# Fitting a minibinder to a Uma2 family endonuclease

A tyrosine stands out on a helix of our target, a Uma2 family endonuclease from Verrucomicrobiota. Beside it lies a hydrophobic patch that runs across several strands to a rim of histidines. The binder is a 79-residue miniprotein. Every structure here is a computer model, and each gain or loss in binding comes from calculation, not experiment.

Target sequence: MVTETLEKPLSYEEERGKPMPSENHAAIQINLGVEFARHREFRTYSELTLEFEGKTYTPDLSVYPRKALDLRHDQIRRTDPPLLVVEIFSPRQGYQDVMEKVDVYFRNGVKSCWIVSPPIHTITILGADGREEHHHSGVAKDPVTGLTADLEAVFS

Starting binder: QKRRFSLKFQLLIRIDSAYQLAQERGLIDDDDDDLREKVIEILESLSEEEMEEILESNGDDDENVLNLIIEVIEEDDEQ

A model of the two together, with the target as the first chain:
């Protein structure tokens, strides 16, 4: 888990396993978060760090069942899996990097992964059971959580 | 073996990278909705065999996907 290292601090990308967000990435992230936030039975986090298999991952968004926050006892990492994660694709991430992250998420208990492809305005919903849905317009609905997002709103 | 993702998903990820490369090279306009829709239509029309050929390139898979985008651009320029 945590190693005893006295070396230099990790860069943003090394700590989170993802590139620095661009302007489009940042805008889409909040737009999608707004779509999810309408579903009050869940809590959507941005940039919450997860720890799986001794490594850290910071999905762009992660979704859990809603529970009251404990503002007196903060956590910087969670080890229990979210129901759903969102990864907004960055061109600096290769196909293998995306597949490796999704595999880690699913084997550690995440139920759904939304992969957002900004240049082509696409949302792919991947399920732990191997299901894939590709959405290029309209409203995408997650089959596990029931969360919805209007693609026009996400990419505007 | 771990999870195997469909050829379409594999191609979509590479299309995202290739589209940005085309923008950086000045080959496409950032707000060209018609071009994006045509690229999606082509992607949805590809057979599994055609997707395999694109993904099995001898070097840079992104270059093969970029060629698809370039073909769409060249087709639009003819009218």
């Amino acid at each position: 888990m945590v190693t005893e290292t006295l070396e230099k601090p990790l860069s943003y990308e090394e700590e989170r396993g993802k590139p620095m967000p661009s302007e489009n990435h940042a805008a889409i992230q909040i737009n999608l978060g707004v779509e999810f936030a309408r579903h009050r039975e869940f809590r959507t986090y941005s940039e919450l760090t997860l720890e799986f298999e001794g490594k850290t991952y910071t999905p762009d968004l992660s979704v859990y069942p809603r529970k009251a926050l404990d503002l007196r006892h903060d956590q910087i990492r969670r080890t229990d899996p979210p129901l759903l994660v969102v990864e907004i694709f960055s061109p600096r991430q290769g196909y293998q990097d995306v597949m490796e992250k999704v595999d880690v998420y699913f084997r550690n208990g995440v139920k759904s992964c939304w992969i957002v492809s900004p240049p082509i305005h696409t949302i792919t919903i991947l399920g732990a059971d191997g299901r894939e849905e590709h959405h290029h317009s309209g409203v995408a609905k997650d089959p596990v959580t029931g969360l919805t997002a209007d693609l026009e709103a996400v990419f505007s | 073996q771990k999870r195997r993702f469909s050829l379409k998903f594999q191609l979509l990820i590479r299309i995202d990278s290739a589209y940005q490369l085309a923008q950086e090279r000045g080959l496409i306009d950032d707000d060209d909705d018609d071009l994006r829709e045509k690229v999606i239509e082509i992607l949805e029309s590809l057979s599994e065999e055609e997707m395999e050929e694109i993904l099995e390139s001898n070097g840079d898979d992104d270059e093969n996907v970029l060629n698809l985008i370039i073909e769409v651009i060249e087709e639009d320029d003819e009218q």

That tyrosine is Y95. The binder's first helix lies alongside it, with F9 and I13 against the patch. A loop ahead of this helix reaches toward the target's F106 and E132, while the second helix meets its H121 and H136. Below, residues numbered up to 44 are the binder's, and those from 89 upward are the target's. Each mutant is compared with its parent, the best design so far.

1. What happens with F5->I, S6->F, K8->V and L12->N? Predicted binding is much weaker, and the mutant cannot be placed reliably. In the parent, F5 rests against the target's M99, V102 and L126, S6 hydrogen-bonds to E132, and K8 and L12 flank H134. Losing an aromatic ring, a hydroxyl and a leucine together probably strips away too much.

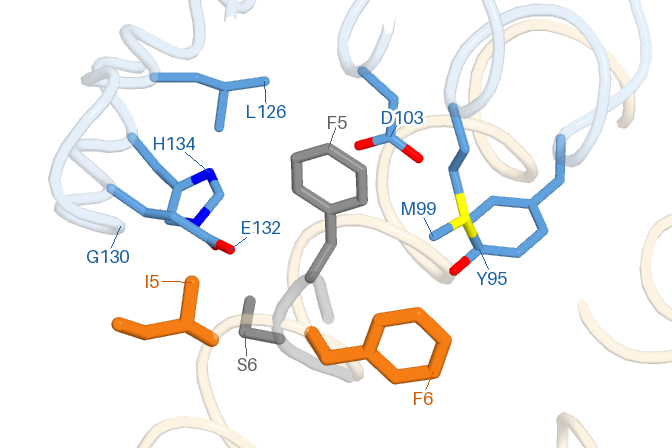
F5->I and S6->F overlaid on the parent's pose near M99, L126 and E132, with old side chains gray, new ones orange and target residues blue. Dashes in these pictures mark polar contacts in a single prediction; the text counts only contacts that most of the models share.

2. How do R3->Y and S6->H fare? The model again gives far weaker binding, with no trustworthy pose. R3 lies against the target's F106 and hydrogen-bonds to the backbone of A128. Rings may fit poorly where a flexible arginine and a small serine hold the loop to the target.

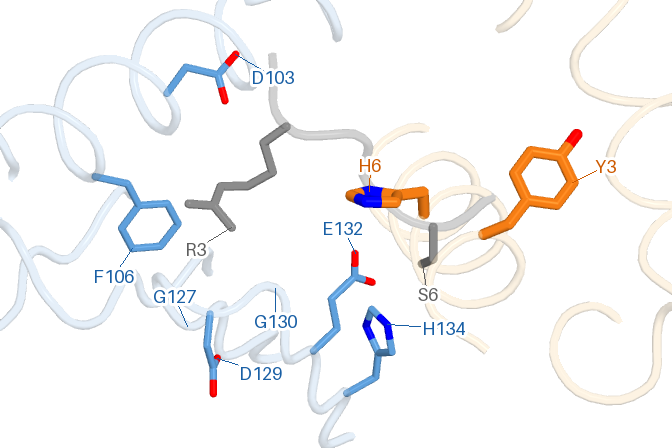
R3->Y and S6->H overlaid on the parent's pose near F106 and E132.

3. What about R3->L, R14->K, I40->L and E44->I? Computed binding weakens, and the placement is uncertain. R14->K beside Y95 and I40->L beside H136 are conservative swaps. The others remove side chains that hydrogen-bond to A128 and H136, which may be the greater cost.

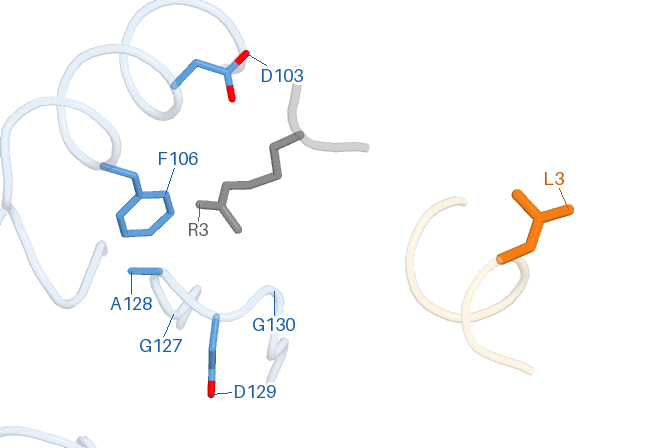
R3->L overlaid on the parent's pose near F106 and A128.

4. What do L12->E and I40->R do? They leave predicted binding far weaker, without a dependable pose. The parent's L12 covers T122 and H134, and I40 leans on H136. Charges in these hydrophobic spots would likely be costly to shield from water.

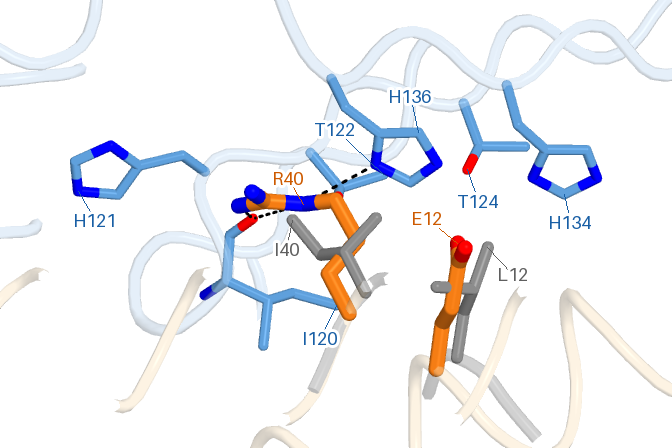
L12->E and I40->R near T122, H134 and H136.

5. And the charge reversals K8->E and E44->R? Binding is expected to be weaker, and no clear arrangement emerges. K8 lies along H134, while E44 hydrogen-bonds to H136. Glutamate is shorter than lysine and arginine cannot stand in as an acceptor, so either histidine could lose its partner.

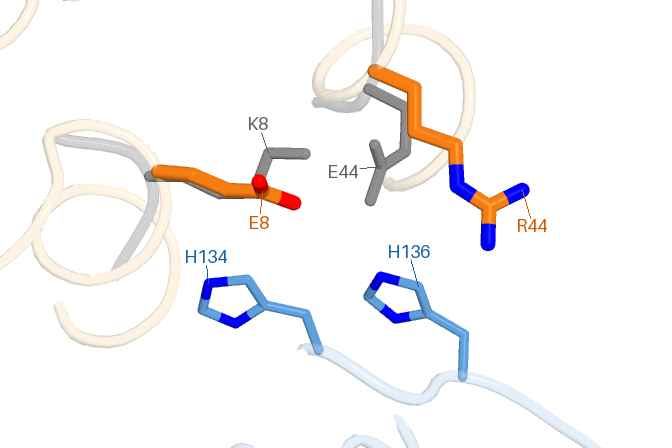
E44->R and K8->E near H136 and H134.

6. How does the binder take R3->L, R36->D, I40->L and E44->P? Modelled binding falls sharply, and the pose is unresolved. The swaps remove the side chains that hydrogen-bond to the target's A128, H121 and H136. Proline may also distort the second helix.

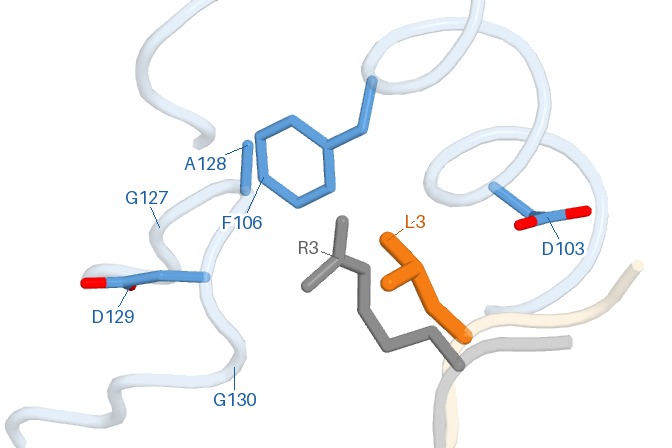
R3->L near F106 and A128.

7. What comes of F9->Q and I13->V? Much weaker predicted binding, with no convincing fit. F9 spans the target's I115, T124, L126 and H134, while I13 meets F89, Y95 and V98. A polar amide and a shorter branch would presumably leave this greasy center poorly covered.

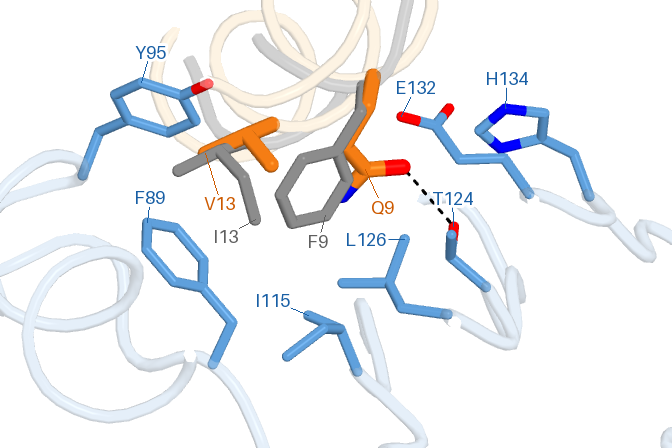
F9->Q and I13->V near F89, Y95, I115 and L126.

8. Where do K8->R, R14->S, Y19->Q and R36->L lead? Binding is computed to be far weaker, and the model cannot settle on a placement. The parent's Y19 covers P119 and I120, R36 reaches I120 and H121, and R14 lies against Y95. Smaller side chains may uncover these surfaces, though no single swap can be blamed.

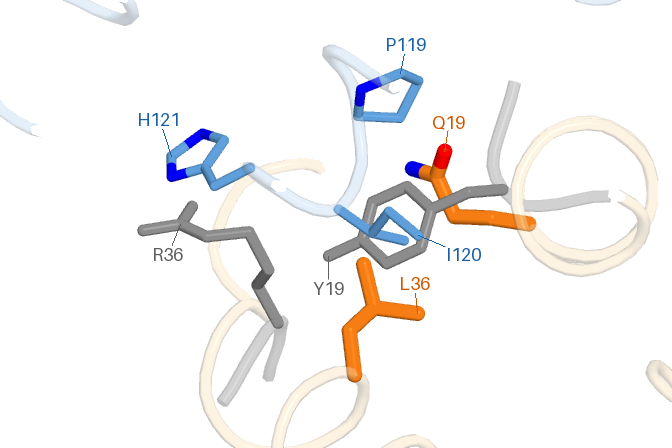
R36->L and Y19->Q near P119, I120 and H121.

9. What if we make K2->A, R3->E, F5->M and L12->A? Predicted binding drops steeply, leaving the pose in doubt. K2 only grazes the target's D103, so the other swaps seem likelier causes. They remove the arginine at F106, the ring at V102 and L126, and most of the side chain at T122 and H134.

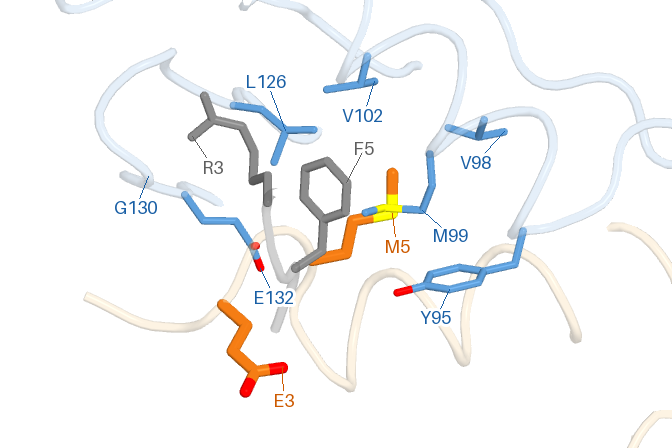
F5->M and R3->E near M99, V102 and L126.

10. How about K2->E, F5->L, Q20->E and E44->A? Binding is modelled as weaker, and the binder sits differently. L5 lands on H134 and H136, away from the pocket F5 filled. E20 loses the contact with P91, while E2 and A44 merely brush E132 and I120. The phenylalanine may help fix the original orientation.

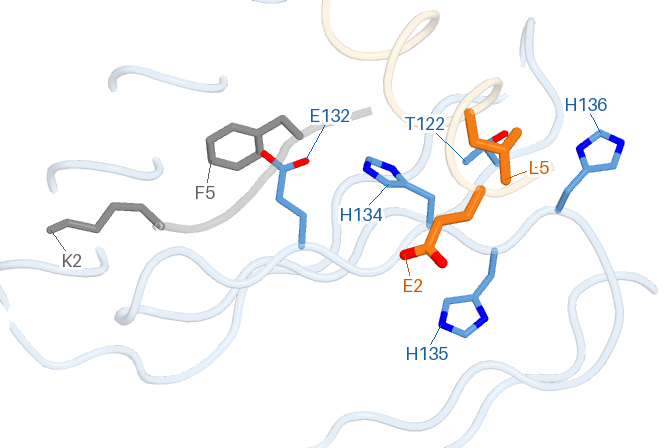
F5->L and K2->E near E132, H134 and H136, with the old binder overlaid on the new pose.

11. What is the effect of Y19->F and R36->N? Predicted binding is essentially unchanged, so the parent stays. F19 covers P119 and I120 as the tyrosine did. N36 still touches I120 but gives up H121. Neither the tyrosine's hydroxyl nor the hydrogen bond to H121 appears essential.

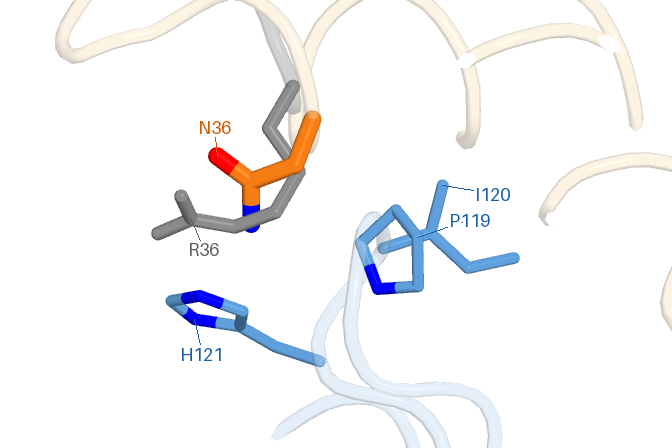
R36->N near I120 and H121.

12. What follows from Q10->E and D16->S? Predicted binding is much stronger, and this mutant becomes the parent. E10 keeps the contact with Y95. D16 sat against F89, S117 and P119, whereas S16 settles against I120. Removing a charge from this largely nonpolar corner plausibly helps, though the swaps are not tested separately. In the loop, R4 gains a salt bridge to D103 and contact with F106, and F5 reaches G130.

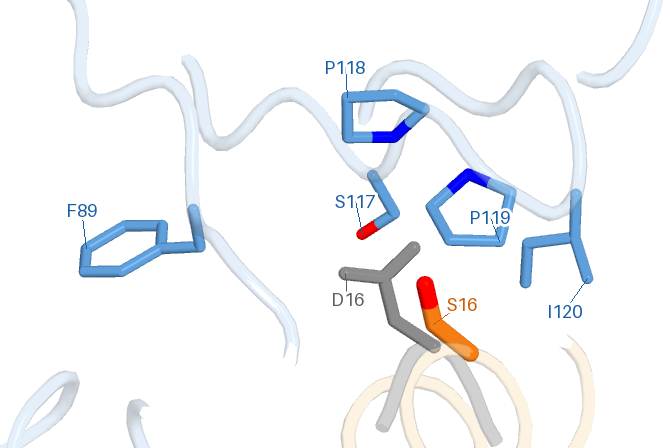
D16->S near F89, S117, P119 and I120.

13. How do R4->Q, E10->M, S16->D and R36->M compare? Computed binding is far weaker, with no reliable pose. Q4 cannot form the salt bridge to D103, and methionines replace charged residues beside Y95 and H121. Aspartate also returns to position 16, consistent with that corner disfavoring a charge, but not proof of it.

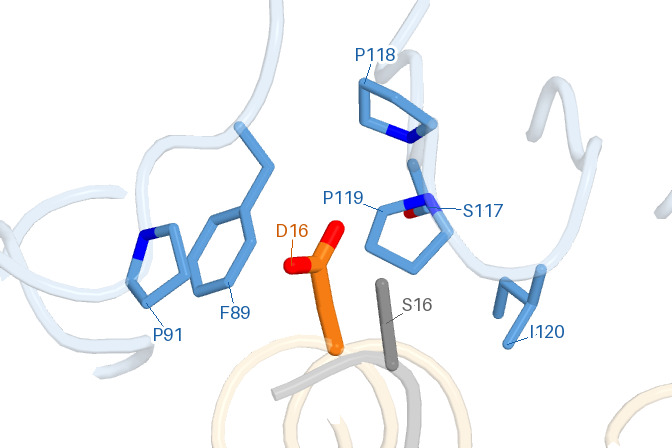
S16->D near F89, S117, P119 and I120.

14. What about F9->W with E10->Q? The prediction is weaker binding. W9 touches the same target residues as F9, including Y95, I115 and L126, and Q10 still meets Y95. The contacts do not explain the loss; the larger ring or the missing charge could be responsible.

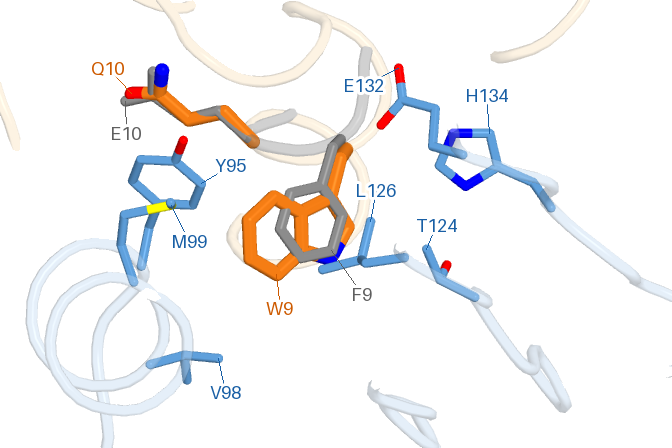
F9->W and E10->Q near Y95, M99, L126 and H134.

15. What do R4->M, F9->M, E10->L and R36->W bring? A large decline in modelled binding. M9 keeps only T124 and H134 from the broad patch under F9. M4 leaves D103 and F106, W36 moves from I120 and H121 to H136, and F5 loses F106, G130 and E132. L10 adds M99 and R14 meets Y95, but these apparently cannot make up for a loosened center and loop.

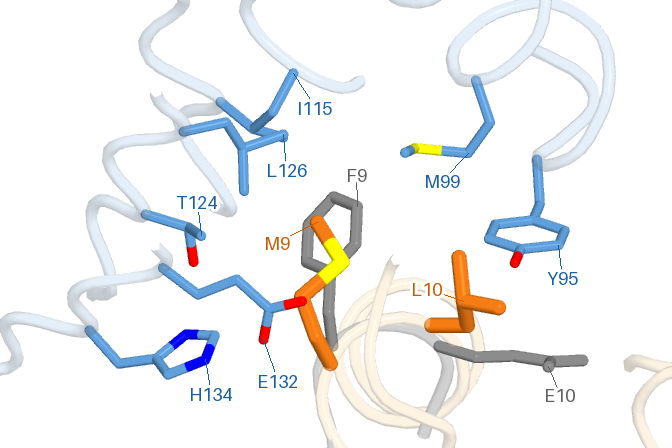
F9->M and E10->L near Y95, M99, T124 and H134.

16. How does the mutant with R4->Y, Q20->G, L21->F and I40->V do? Its predicted binding is stronger, making it the new parent. F21 lies against P91 and R92, where leucine made no lasting contact, and G20 withdraws from P91 and P119, perhaps making room. V40 adds I120 and T122 to the contact with H136. Y4 lets go of the target, but R3 takes up F106 and the backbone of A128, so the D103 salt bridge looks dispensable. The gain belongs to the swaps as a set.

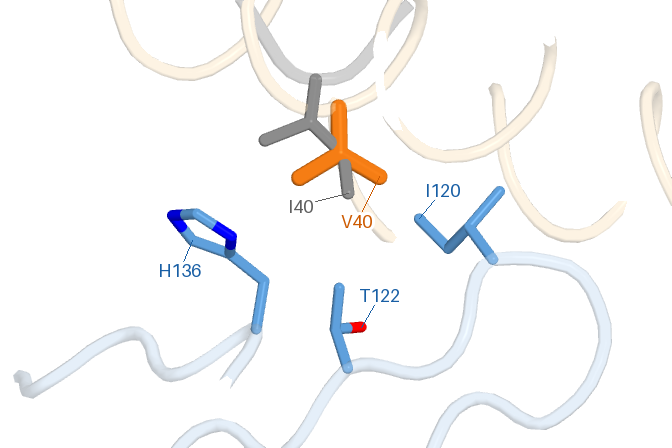
I40->V near I120, T122 and H136.

17. What happens with Q1->R, L12->N, S17->Y and G20->V? Binding is predicted to be much weaker. N12 hydrogen-bonds to H134, and V20 presses against P91 and P119. Y17, however, loses the serine's contact with F89 and its hydrogen bond to the backbone of P91. S16 shifts from I120 to P119, R1 drifts off the target, and R3 releases F106 and A128. Extra bulk at 17 and 20 may be nudging the helix out of place.

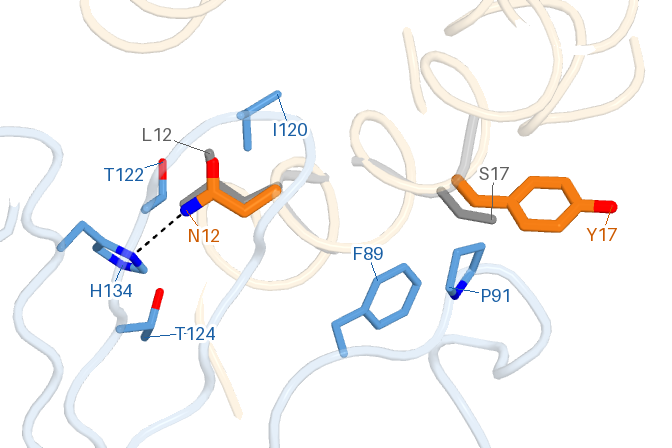
L12->N and S17->Y near F89, P91 and H134.

The best design overall is mutant 16, which carries R4->Y, Q10->E, D16->S, Q20->G, L21->F and I40->V. Its interface is modelled with confidence, and its predicted binding is far stronger than that of the starting binder.

Final binder: QKRYFSLKFELLIRISSAYGFAQERGLIDDDDDDLREKVVEILESLSEEEMEEILESNGDDDENVLNLIIEVIEEDDEQ

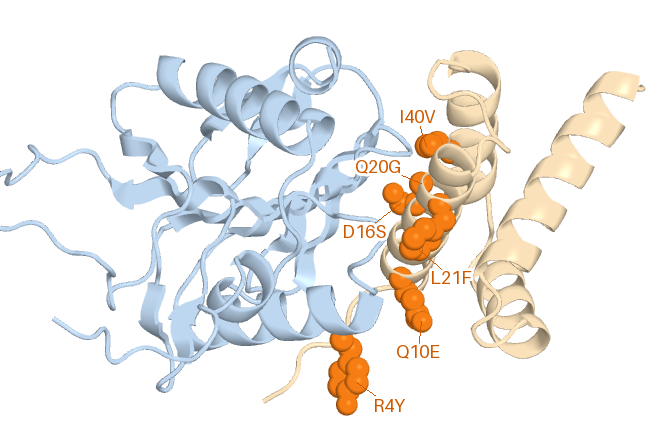
The final complex, with the target pale blue, the binder pale orange and side chains that differ from the start shown as orange spheres.

So what does this target want? Swaps always came in groups, so preferences at single positions are inferences. The predictions favor a hydrophobic center: phenylalanine at binder position 5 against V102, F106 and L126, another at 9 between Y95 and the strands, leucine at 12 on H134, and isoleucine at 13 on F89 and Y95. In the loop, they favor R3 reaching F106 and A128, and S6 hydrogen-bonding to E132.

Along the first helix, the favored pattern is glutamate at 10 beside Y95, small uncharged residues at 16, 17 and 20, and rings at 19 and 21 against the target's P119 and P91. The binder's E24 adds a salt bridge to R92. On the second helix, valine suits position 40 among I120, T122 and H136, with E44 beside that last histidine.

The predictions argue against replacing either central phenylalanine, shrinking L12 or making it polar, putting a charge at 16 or 40, and crowding P91 with bulky side chains at 17 and 20.